Biochemist: The target is the 33 kDa chaperonin from Pseudomonadota, possibly just one domain of it.

Its sequence: MTTPTELFAIRHADGKRRFLFENMDLRGEIVHLDQVITDVSAIHNYPSGVSRLLGEFMVAAVLLASTLKFRGSLTVQARSDRQVPLIMAECSSELTVRAIARGAEAATSDSFEDLLGGGQLVLTVTPERGKRYQGIVPLTGGSLASSLDSYFSQSEQLQTRLQLSSDGDRAAGLLLQQLPPQLETSVDNRQEHWDRACMLAATLSAEELIQLGDATLLHRLYHEEVIRLFDLEPVRFRCSCSQDRTLAALATIGESEIRDILSEQGAVTMDCEFCNQRYTFREADLRGLLGPDEDAAIH

The starting 70-residue minibinder: LVFLVPKNATQEEYDALFRVFLKILAVIDDDDDDDNDEKIKKLKKVYKKILKKIIKKKKNRNLKFFFKYV

Co-folded model of the target and the binder:
């Protein structure tokens, strides 16, 4: 028999669900990650505070990547002089996620300020075709969510608000966003709708965001509103590394070092730190990096 | 941009490469456009020199990496 507590603590499939306010020019998204967190944590052992941050970064990447109108990816990155020198999460337009933190093996704190305080947030949009775009802002307000809210306040045309929660094993997020005027054209009425939606969202605890089912969560916040909740869009862990990209990275080593490794080991072996995928390159695979005569050959 | 290091690097060797990598990221992510390309080129040269020195010390030259800005 399932107890009431077990029914309340619903396990979520990793994914994203959009929702729409039927009578206001507002939309939102809810993201829950469970298996993706497990997959990322299996790659490196992270201190507990870093694991919680990785959960927040991954949820943020998913929420923001869903706003892309073209094929590509979005990266949420922070750098600091504190306990976490580098942390990043990337989400593709196909809702595949990867994440990593490096230099943080000795981190001891659970405090955002101790981990990333005074640092810098970098948002990168990488279209499949076209040039990369970056937005760069200081980390402020003691959280990733606050820093992202500050970033969006600077662009000003349509308002966005994020809430993020992570306990190190699961992570969840809520995004609210203004839509262009369609149902309401009064500037003051539009602002009142936004302010109320954000005020109600702010009553949601970190635990509720992680634990509540999506329909229950939206009823708790917005029972006086008519909400359309869309189907789950699955999110999964998947690294964007490839043999071609890994081969290109070998150029950093240099030809003489590559030849030395080949003579001693028969192959160059490289492991991706995002996913542990191993790539092995033998002389035939490396002809484009070695020797002019090999460059002329058709392969 | 890629961070590339021997898999069996000591912590000190890893940290040396990682510090240069972070400097390159800081230049890429800064709004100072005038000198960025030359600064990045110089820092990449330093990184490559350190990497080659570390690789030459190792018996097992398996590597690990992650990339930024594909």
């Amino acid at each position: 028999m399932t107890t009431p507590t077990e029914l309340f603590a619903i396990r979520h499939a990793d994914g994203k669900r959009r929702f729409l306010f039927e009578n206001m020019d507002l939309r939102g998204e809810i993201v829950h990650l469970d298996q993706v967190i497990t997959d990322v944590s299996a790659i490196h052992n992270y201190p507990s505070g870093v694991s919680r941050l990785l959960g927040e970064f991954m949820v943020a990447a998913v929420l923001l990547a869903s706003t892309l109108k073209f094929r590509g990816s979005l990266t949420v990155q922070a750098r600091s002089d504190r306990q976490v020198p580098l942390i990043m999460a990337e989400c593709s337009s196909e809702l595949t996620v990867r994440a990593i933190a490096r230099g943080a093996e000795a981190a001891t704190s659970d405090s955002f300020e101790d981990l990333l305080g005074g640092g810098q947030l970098v948002l990168t949009v990488t279209p499949e075709r076209g040039k990369r775009y970056q937005g760069i802002v200081p980390l402020t307000g003691g959280s990733l969510a606050s820093s992202l809210d500050s970033y969006f306040s600077q662009s000003e045309q349509l308002q966005t608000r994020l809430q993020l929660s992570s306990d190190g094993d699961r992570a969840a997020g809520l995004l609210l966003q203004q839509l262009p005027p369609q149902l309401e054209t009064s500037v003051d009425n539009r602002q009142e709708h936004w302010d109320r939606a954000c005020m109600l969202a702010a009553t949601l605890s970190a635990e509720e965001l992680i634990q509540l089912g999506d329909a229950t969560l939206l009823h708790r916040l917005y029972h006086e509103e008519v909400i359309r909740l869309f189907d789950l869009e699955p999110v999964r862990f998947r690294c964007s590394c490839s043999q071609d990209r890994t081969l290109a990275a070998l150029a950093t080593i240099g030809e003489s070092e590559i030849r030395d490794i080949l003579s001693e080991q028969g192959a160059v072996t490289m492991d991706c730190e995002f996913c542990n995928q191993r790539y092995t390159f033998r002389e035939a695979d490396l002809r484009g990096l070695l020797g002019p005569d090999e460059d002329a050959a058709i392969h | 941009l890629v961070f590339l290091v021997p898999k069996n690097a000591t912590q000190e060797e890893y940290d040396a490469l990682f510090r240069v990598f972070l400097k390159i990221l800081a230049v890429i992510d800064d709004d100072d456009d005038d000198d960025n390309d030359e600064k990045i080129k110089k820092l990449k040269k330093v990184y490559k020199k350190i990497l080659k020195k570390i690789i030459k010390k190792k018996k097992n030259r398996n590597l690990k990496f992650f990339f930024k800005y594909v």

Where is the site?

Structural biologist: The binder's second strand pairs with the target's T269–E273 stretch. Its first helix lies against target R79, L86 and R102, and its second against T252, I253 and E257. All structures and binding effects here are computed, not measured.

Biochemist: Each variant alters the best binder so far, the template. Binder Y14 hydrogen-bonds to target R102, and binder K64 rests against target D271 and E273. Would Y14K/K64N compromise the hold?

Structural biologist: Yes, it is predicted to. No reliable pose emerges, so neither substitution can be singled out.

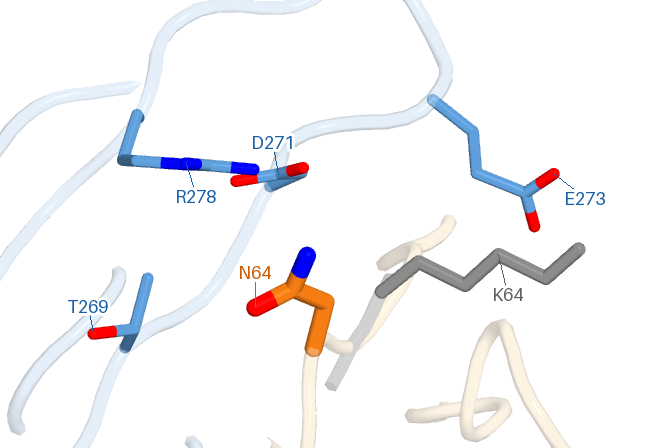
K64N overlaid on the template's pose near D271 and E273, with the old side chain gray, the new orange and target residues blue. Each close-up shows one of several predicted models, with close polar atoms joined by dashes; a bond that most other predictions lack is treated as absent in the text.

Biochemist: Binder K56 grazes target E257, while binder F65 nestles among target T246, M270, C272 and Y279. What would you expect from K56V/F65Y?

Structural biologist: Expect much weaker binding, with no dependable placement. The largely nonpolar pocket may not accommodate tyrosine's hydroxyl, though K56V could contribute.

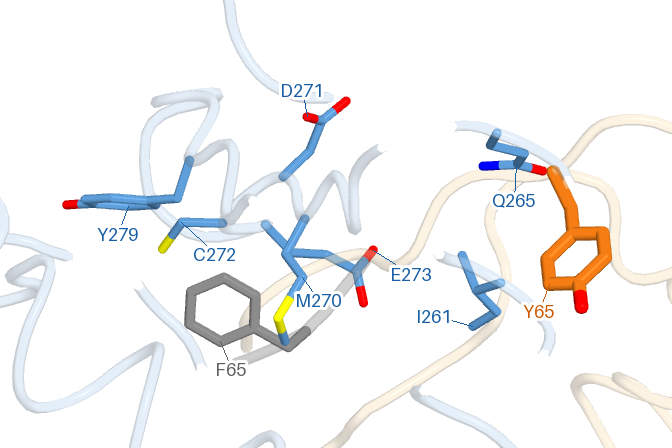
F65Y overlaid on the template's pose near target M270, C272 and Y279.

Biochemist: Binder F18 covers target P85, L86, R102 and G103; binder F67 meets target R98, C241 and R245. Is the effect of F18H/F67W positive, negative or null?

Structural biologist: Strongly negative for predicted affinity, leaving the pose uncertain. Histidine may be too polar, or tryptophan too bulky.

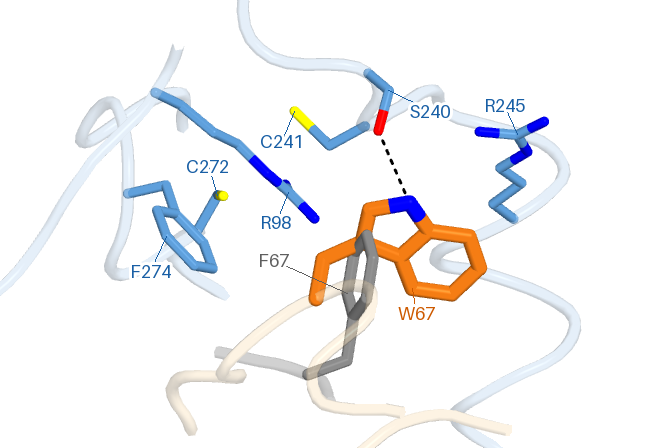
F67W beside target R98, C241 and R245.

Biochemist: Binder L22, like F18, touches target L86. Good or bad for binding: F18L/L22I?

Structural biologist: Very good, as modelled, and this becomes the template. L18 keeps only target R102, while I22 spans target R79, P85 and L86. The aliphatic pair may seat the helix better, but their contributions are inseparable.

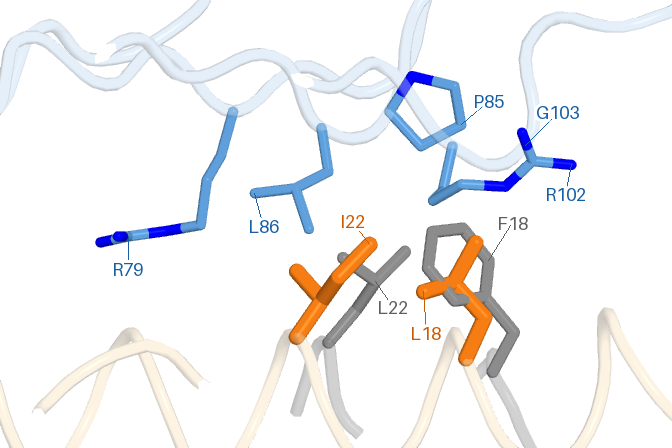
F18L/L22I beside target R79, P85, L86 and R102.

Biochemist: Binder L18 touches target R102, binder L25 meets target R79 and L86, and binder D29 salt-bridges that R79 and hydrogen-bonds to target Q134. Does L18Y/L25I/D29L enhance affinity?

Structural biologist: No, predicted affinity is greatly diminished. The binder shifts: Y18 hydrogen-bonds to target Q77, I25 only brushes target Q134, and L29 lies along target R132–Q134. Losing the salt bridge and the helix's original packing may explain it.

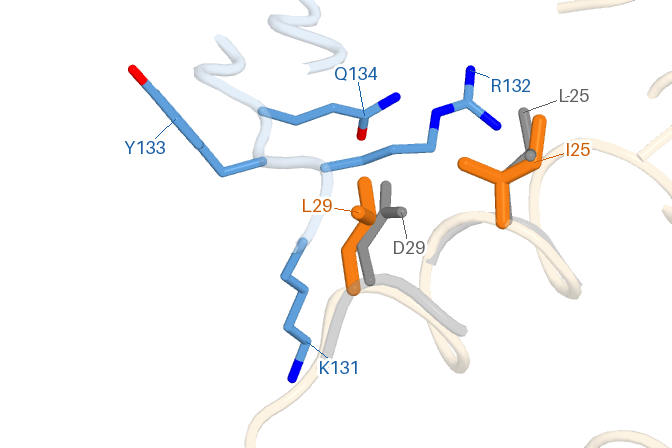
L25I/D29L near target R132, Y133 and Q134, with the template overlaid on the new pose.

Biochemist: Binder I22 spans target R79, P85 and L86; binder F67 now contacts target C241, R245, T246 and A249. Describe the change from I22L/F67Q.

Structural biologist: Predicted affinity falls. L22 loses target R79. Q67 retains a backbone hydrogen bond to target R98 but packs against R245 alone, suggesting glutamine is too polar for this patch.

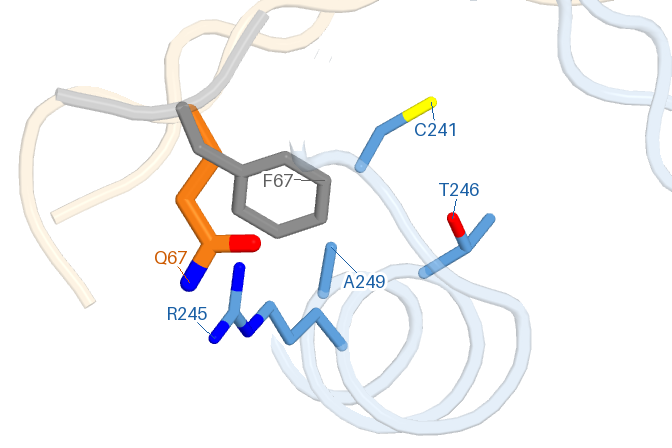
F67Q beside target C241, R245, T246 and A249.

Biochemist: Binder K48 leans on target T252; binder R61 lies against target I261 and salt-bridges E264. Would K48I/R61F loosen the hold?

Structural biologist: Unlikely; the predicted hold is about the same, so the template stays. I48 scarcely reaches target T252. F61 keeps target I261 and a backbone hydrogen bond to Q265, so the salt bridge seems dispensable.

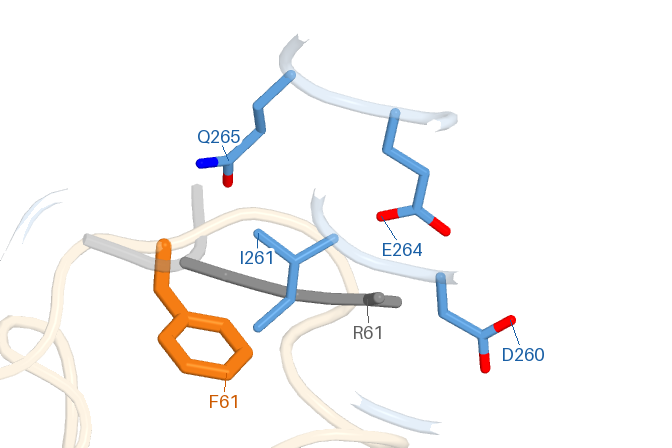
R61F beside target I261, E264 and Q265.

Biochemist: Binder R61 still pairs with target E264, and binder Y69 touches target T124 and R132 and hydrogen-bonds to Q134. What should I expect from R61E/Y69R?

Structural biologist: Expect far weaker binding, without a trustworthy pose. Both substitutions could bring like charges together: glutamate near target E264, arginine near target R132.

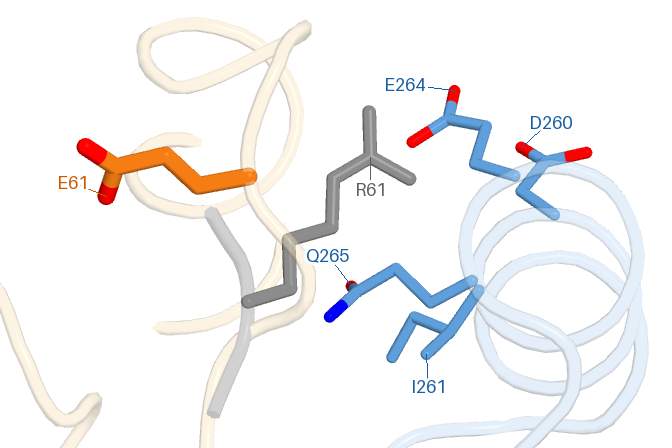
R61E overlaid on the template's pose near target D260 and E264.

Biochemist: Binder K56 skims target E257. Binder L63 contacts target I253 and M270, its backbone pairing with T269 and D271. Is K56R/L63H positive, negative or null?

Structural biologist: Negative, by prediction. The binder moves, R56 has no lasting contact, and H63 merely grazes target Q265. The strand pairing there disappears, perhaps because it depends on leucine's fit.

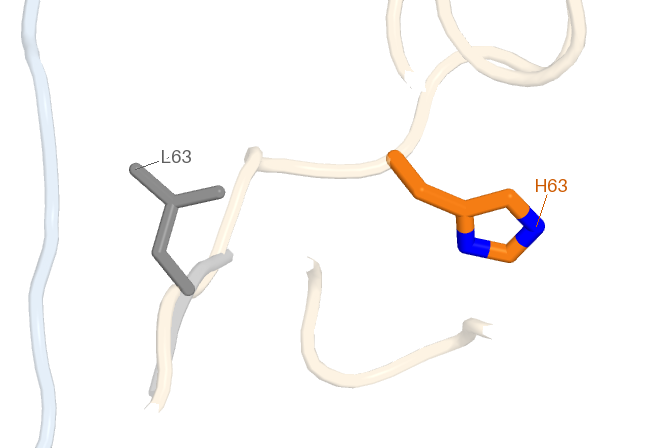
L63H, with the template overlaid on the new pose.

Biochemist: Binder L18 rests on target R102, and binder K52 on target E257. Good or bad: L18D/K52N?

Structural biologist: Very bad for computed binding. In a shifted pose, D18 has no stable partner, while N52 touches target I253 and E257 and hydrogen-bonds to the G254 backbone. Losing nonpolar packing at binder 18, or positive charge near target E257, could be responsible.

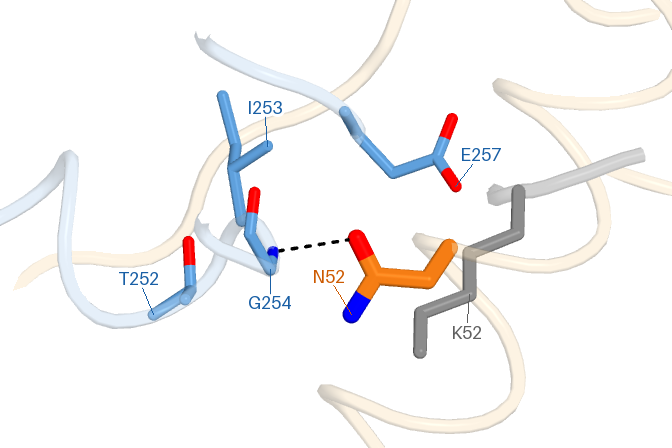
K52N beside target I253, G254 and E257.

Biochemist: Binder N62 hydrogen-bonds to target T269; binder F67 covers target C241, R245, T246 and A249. Does N62T/F67L show enhanced affinity over the template?

Structural biologist: Yes, predicted affinity is enhanced, and both substitutions carry forward. T62 packs against target T269, and L67 keeps target C241, R245 and the backbone bond to R98. Threonine may favor the adjoining strand, while leucine apparently supplies enough nonpolar surface.

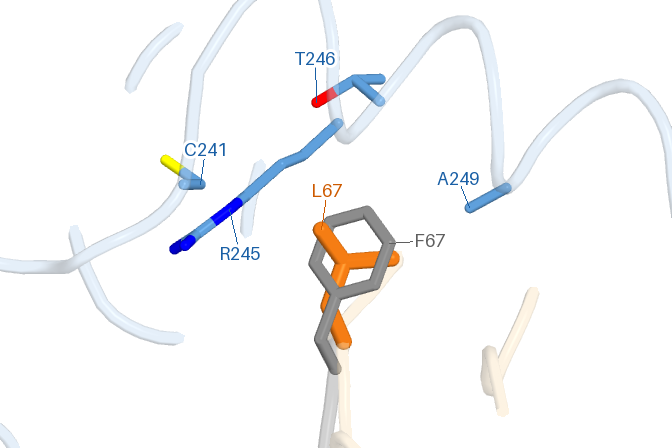
F67L beside target C241, R245, T246 and A249.

Biochemist: Binder V20 has no consistent target contact; binder L63 touches target M270 and pairs with T269 and D271. Describe the change from V20I/L63I.

Structural biologist: Predicted affinity falls sharply. I20 remains unengaged, and I63 loses the backbone bonds, only brushing target Q265 and T269. Branching next to the backbone may spoil the fit.

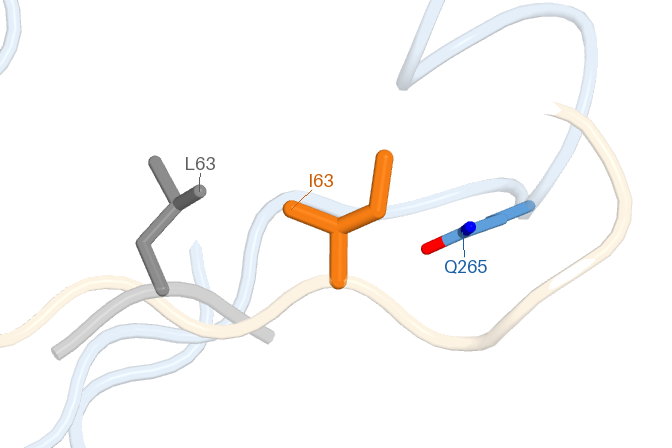
L63I near target Q265, with the template overlaid on the new pose.

Biochemist: Binder D32, in a loop, lacks a regular target partner, whereas L63 pairs with the target strand. Would D32G/L63I compromise the hold?

Structural biologist: Yes, severely, in the prediction. G32 gains no contact, and I63 hardly reaches target T269. Two large losses sharing L63I implicate that substitution.

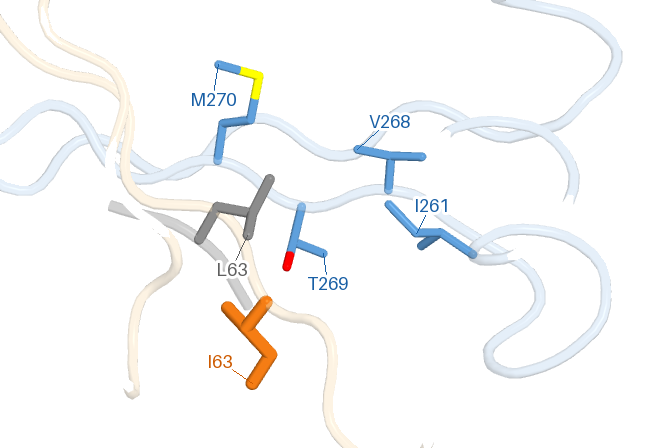
L63I beside target I261, V268, T269 and M270.

Biochemist: Binder V20 sits off the interface, binder I28 grazes target R132, and binder K68 touches target M88 and hydrogen-bonds to Q77. What would you expect from V20I/I28V/K68V?

Structural biologist: Expect stronger binding, making this the template. I20 stays unengaged, V28 brushes target R132 and Q134, and V68 keeps target M88. Binder I22 and L25 regain target R79. Valine suits a strand and a methionine neighbor, but the contacts don't reveal which substitution helps.

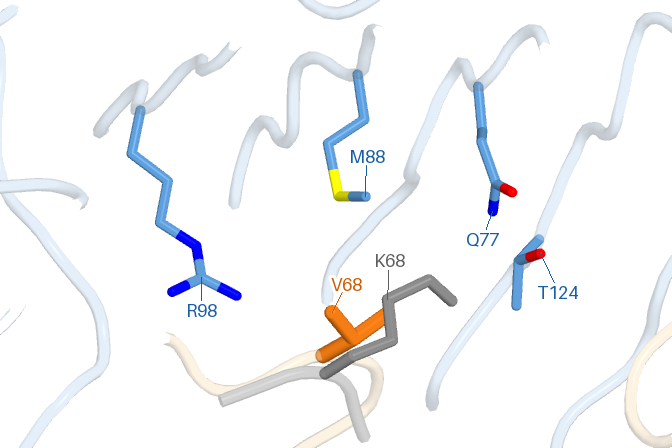
K68V beside target Q77, M88, R98 and T124.

Biochemist: Which design is best overall?

Structural biologist: That one, carrying F18L/V20I/L22I/I28V/N62T/F67L/K68V. It is predicted to bind far better than the start, with a confidently modelled interface.

Its sequence: LVFLVPKNATQEEYDALLRIFIKILAVVDDDDDDDNDEKIKKLKKVYKKILKKIIKKKKNRTLKFFLVYV

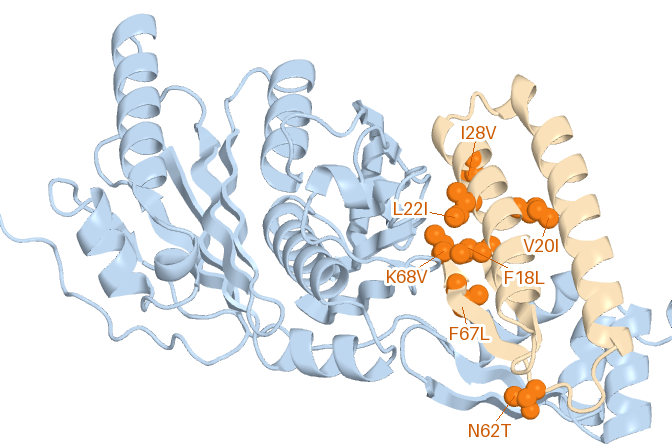
The final complex, with the target pale blue, the binder pale orange and substituted side chains as orange spheres.

Biochemist: What does this target want from a binder?

Structural biologist: The predictions favor a strand paired with target T269–E273, anchored by binder L63 and F65, with F66 reaching target L86, I100 and F274. They favor modest aliphatic side chains at binder 18, 22, 25, 67 and 68, threonine at 62, and salt bridges from binder D29 and K52 to target R79 and E257, though these preferences come from combined substitutions.

They most clearly disfavor isoleucine at binder 63. Histidine there, tyrosine at 65, tryptophan or glutamine at 67, polar residues at 18, and like charges facing target E264 or R132 also look best avoided.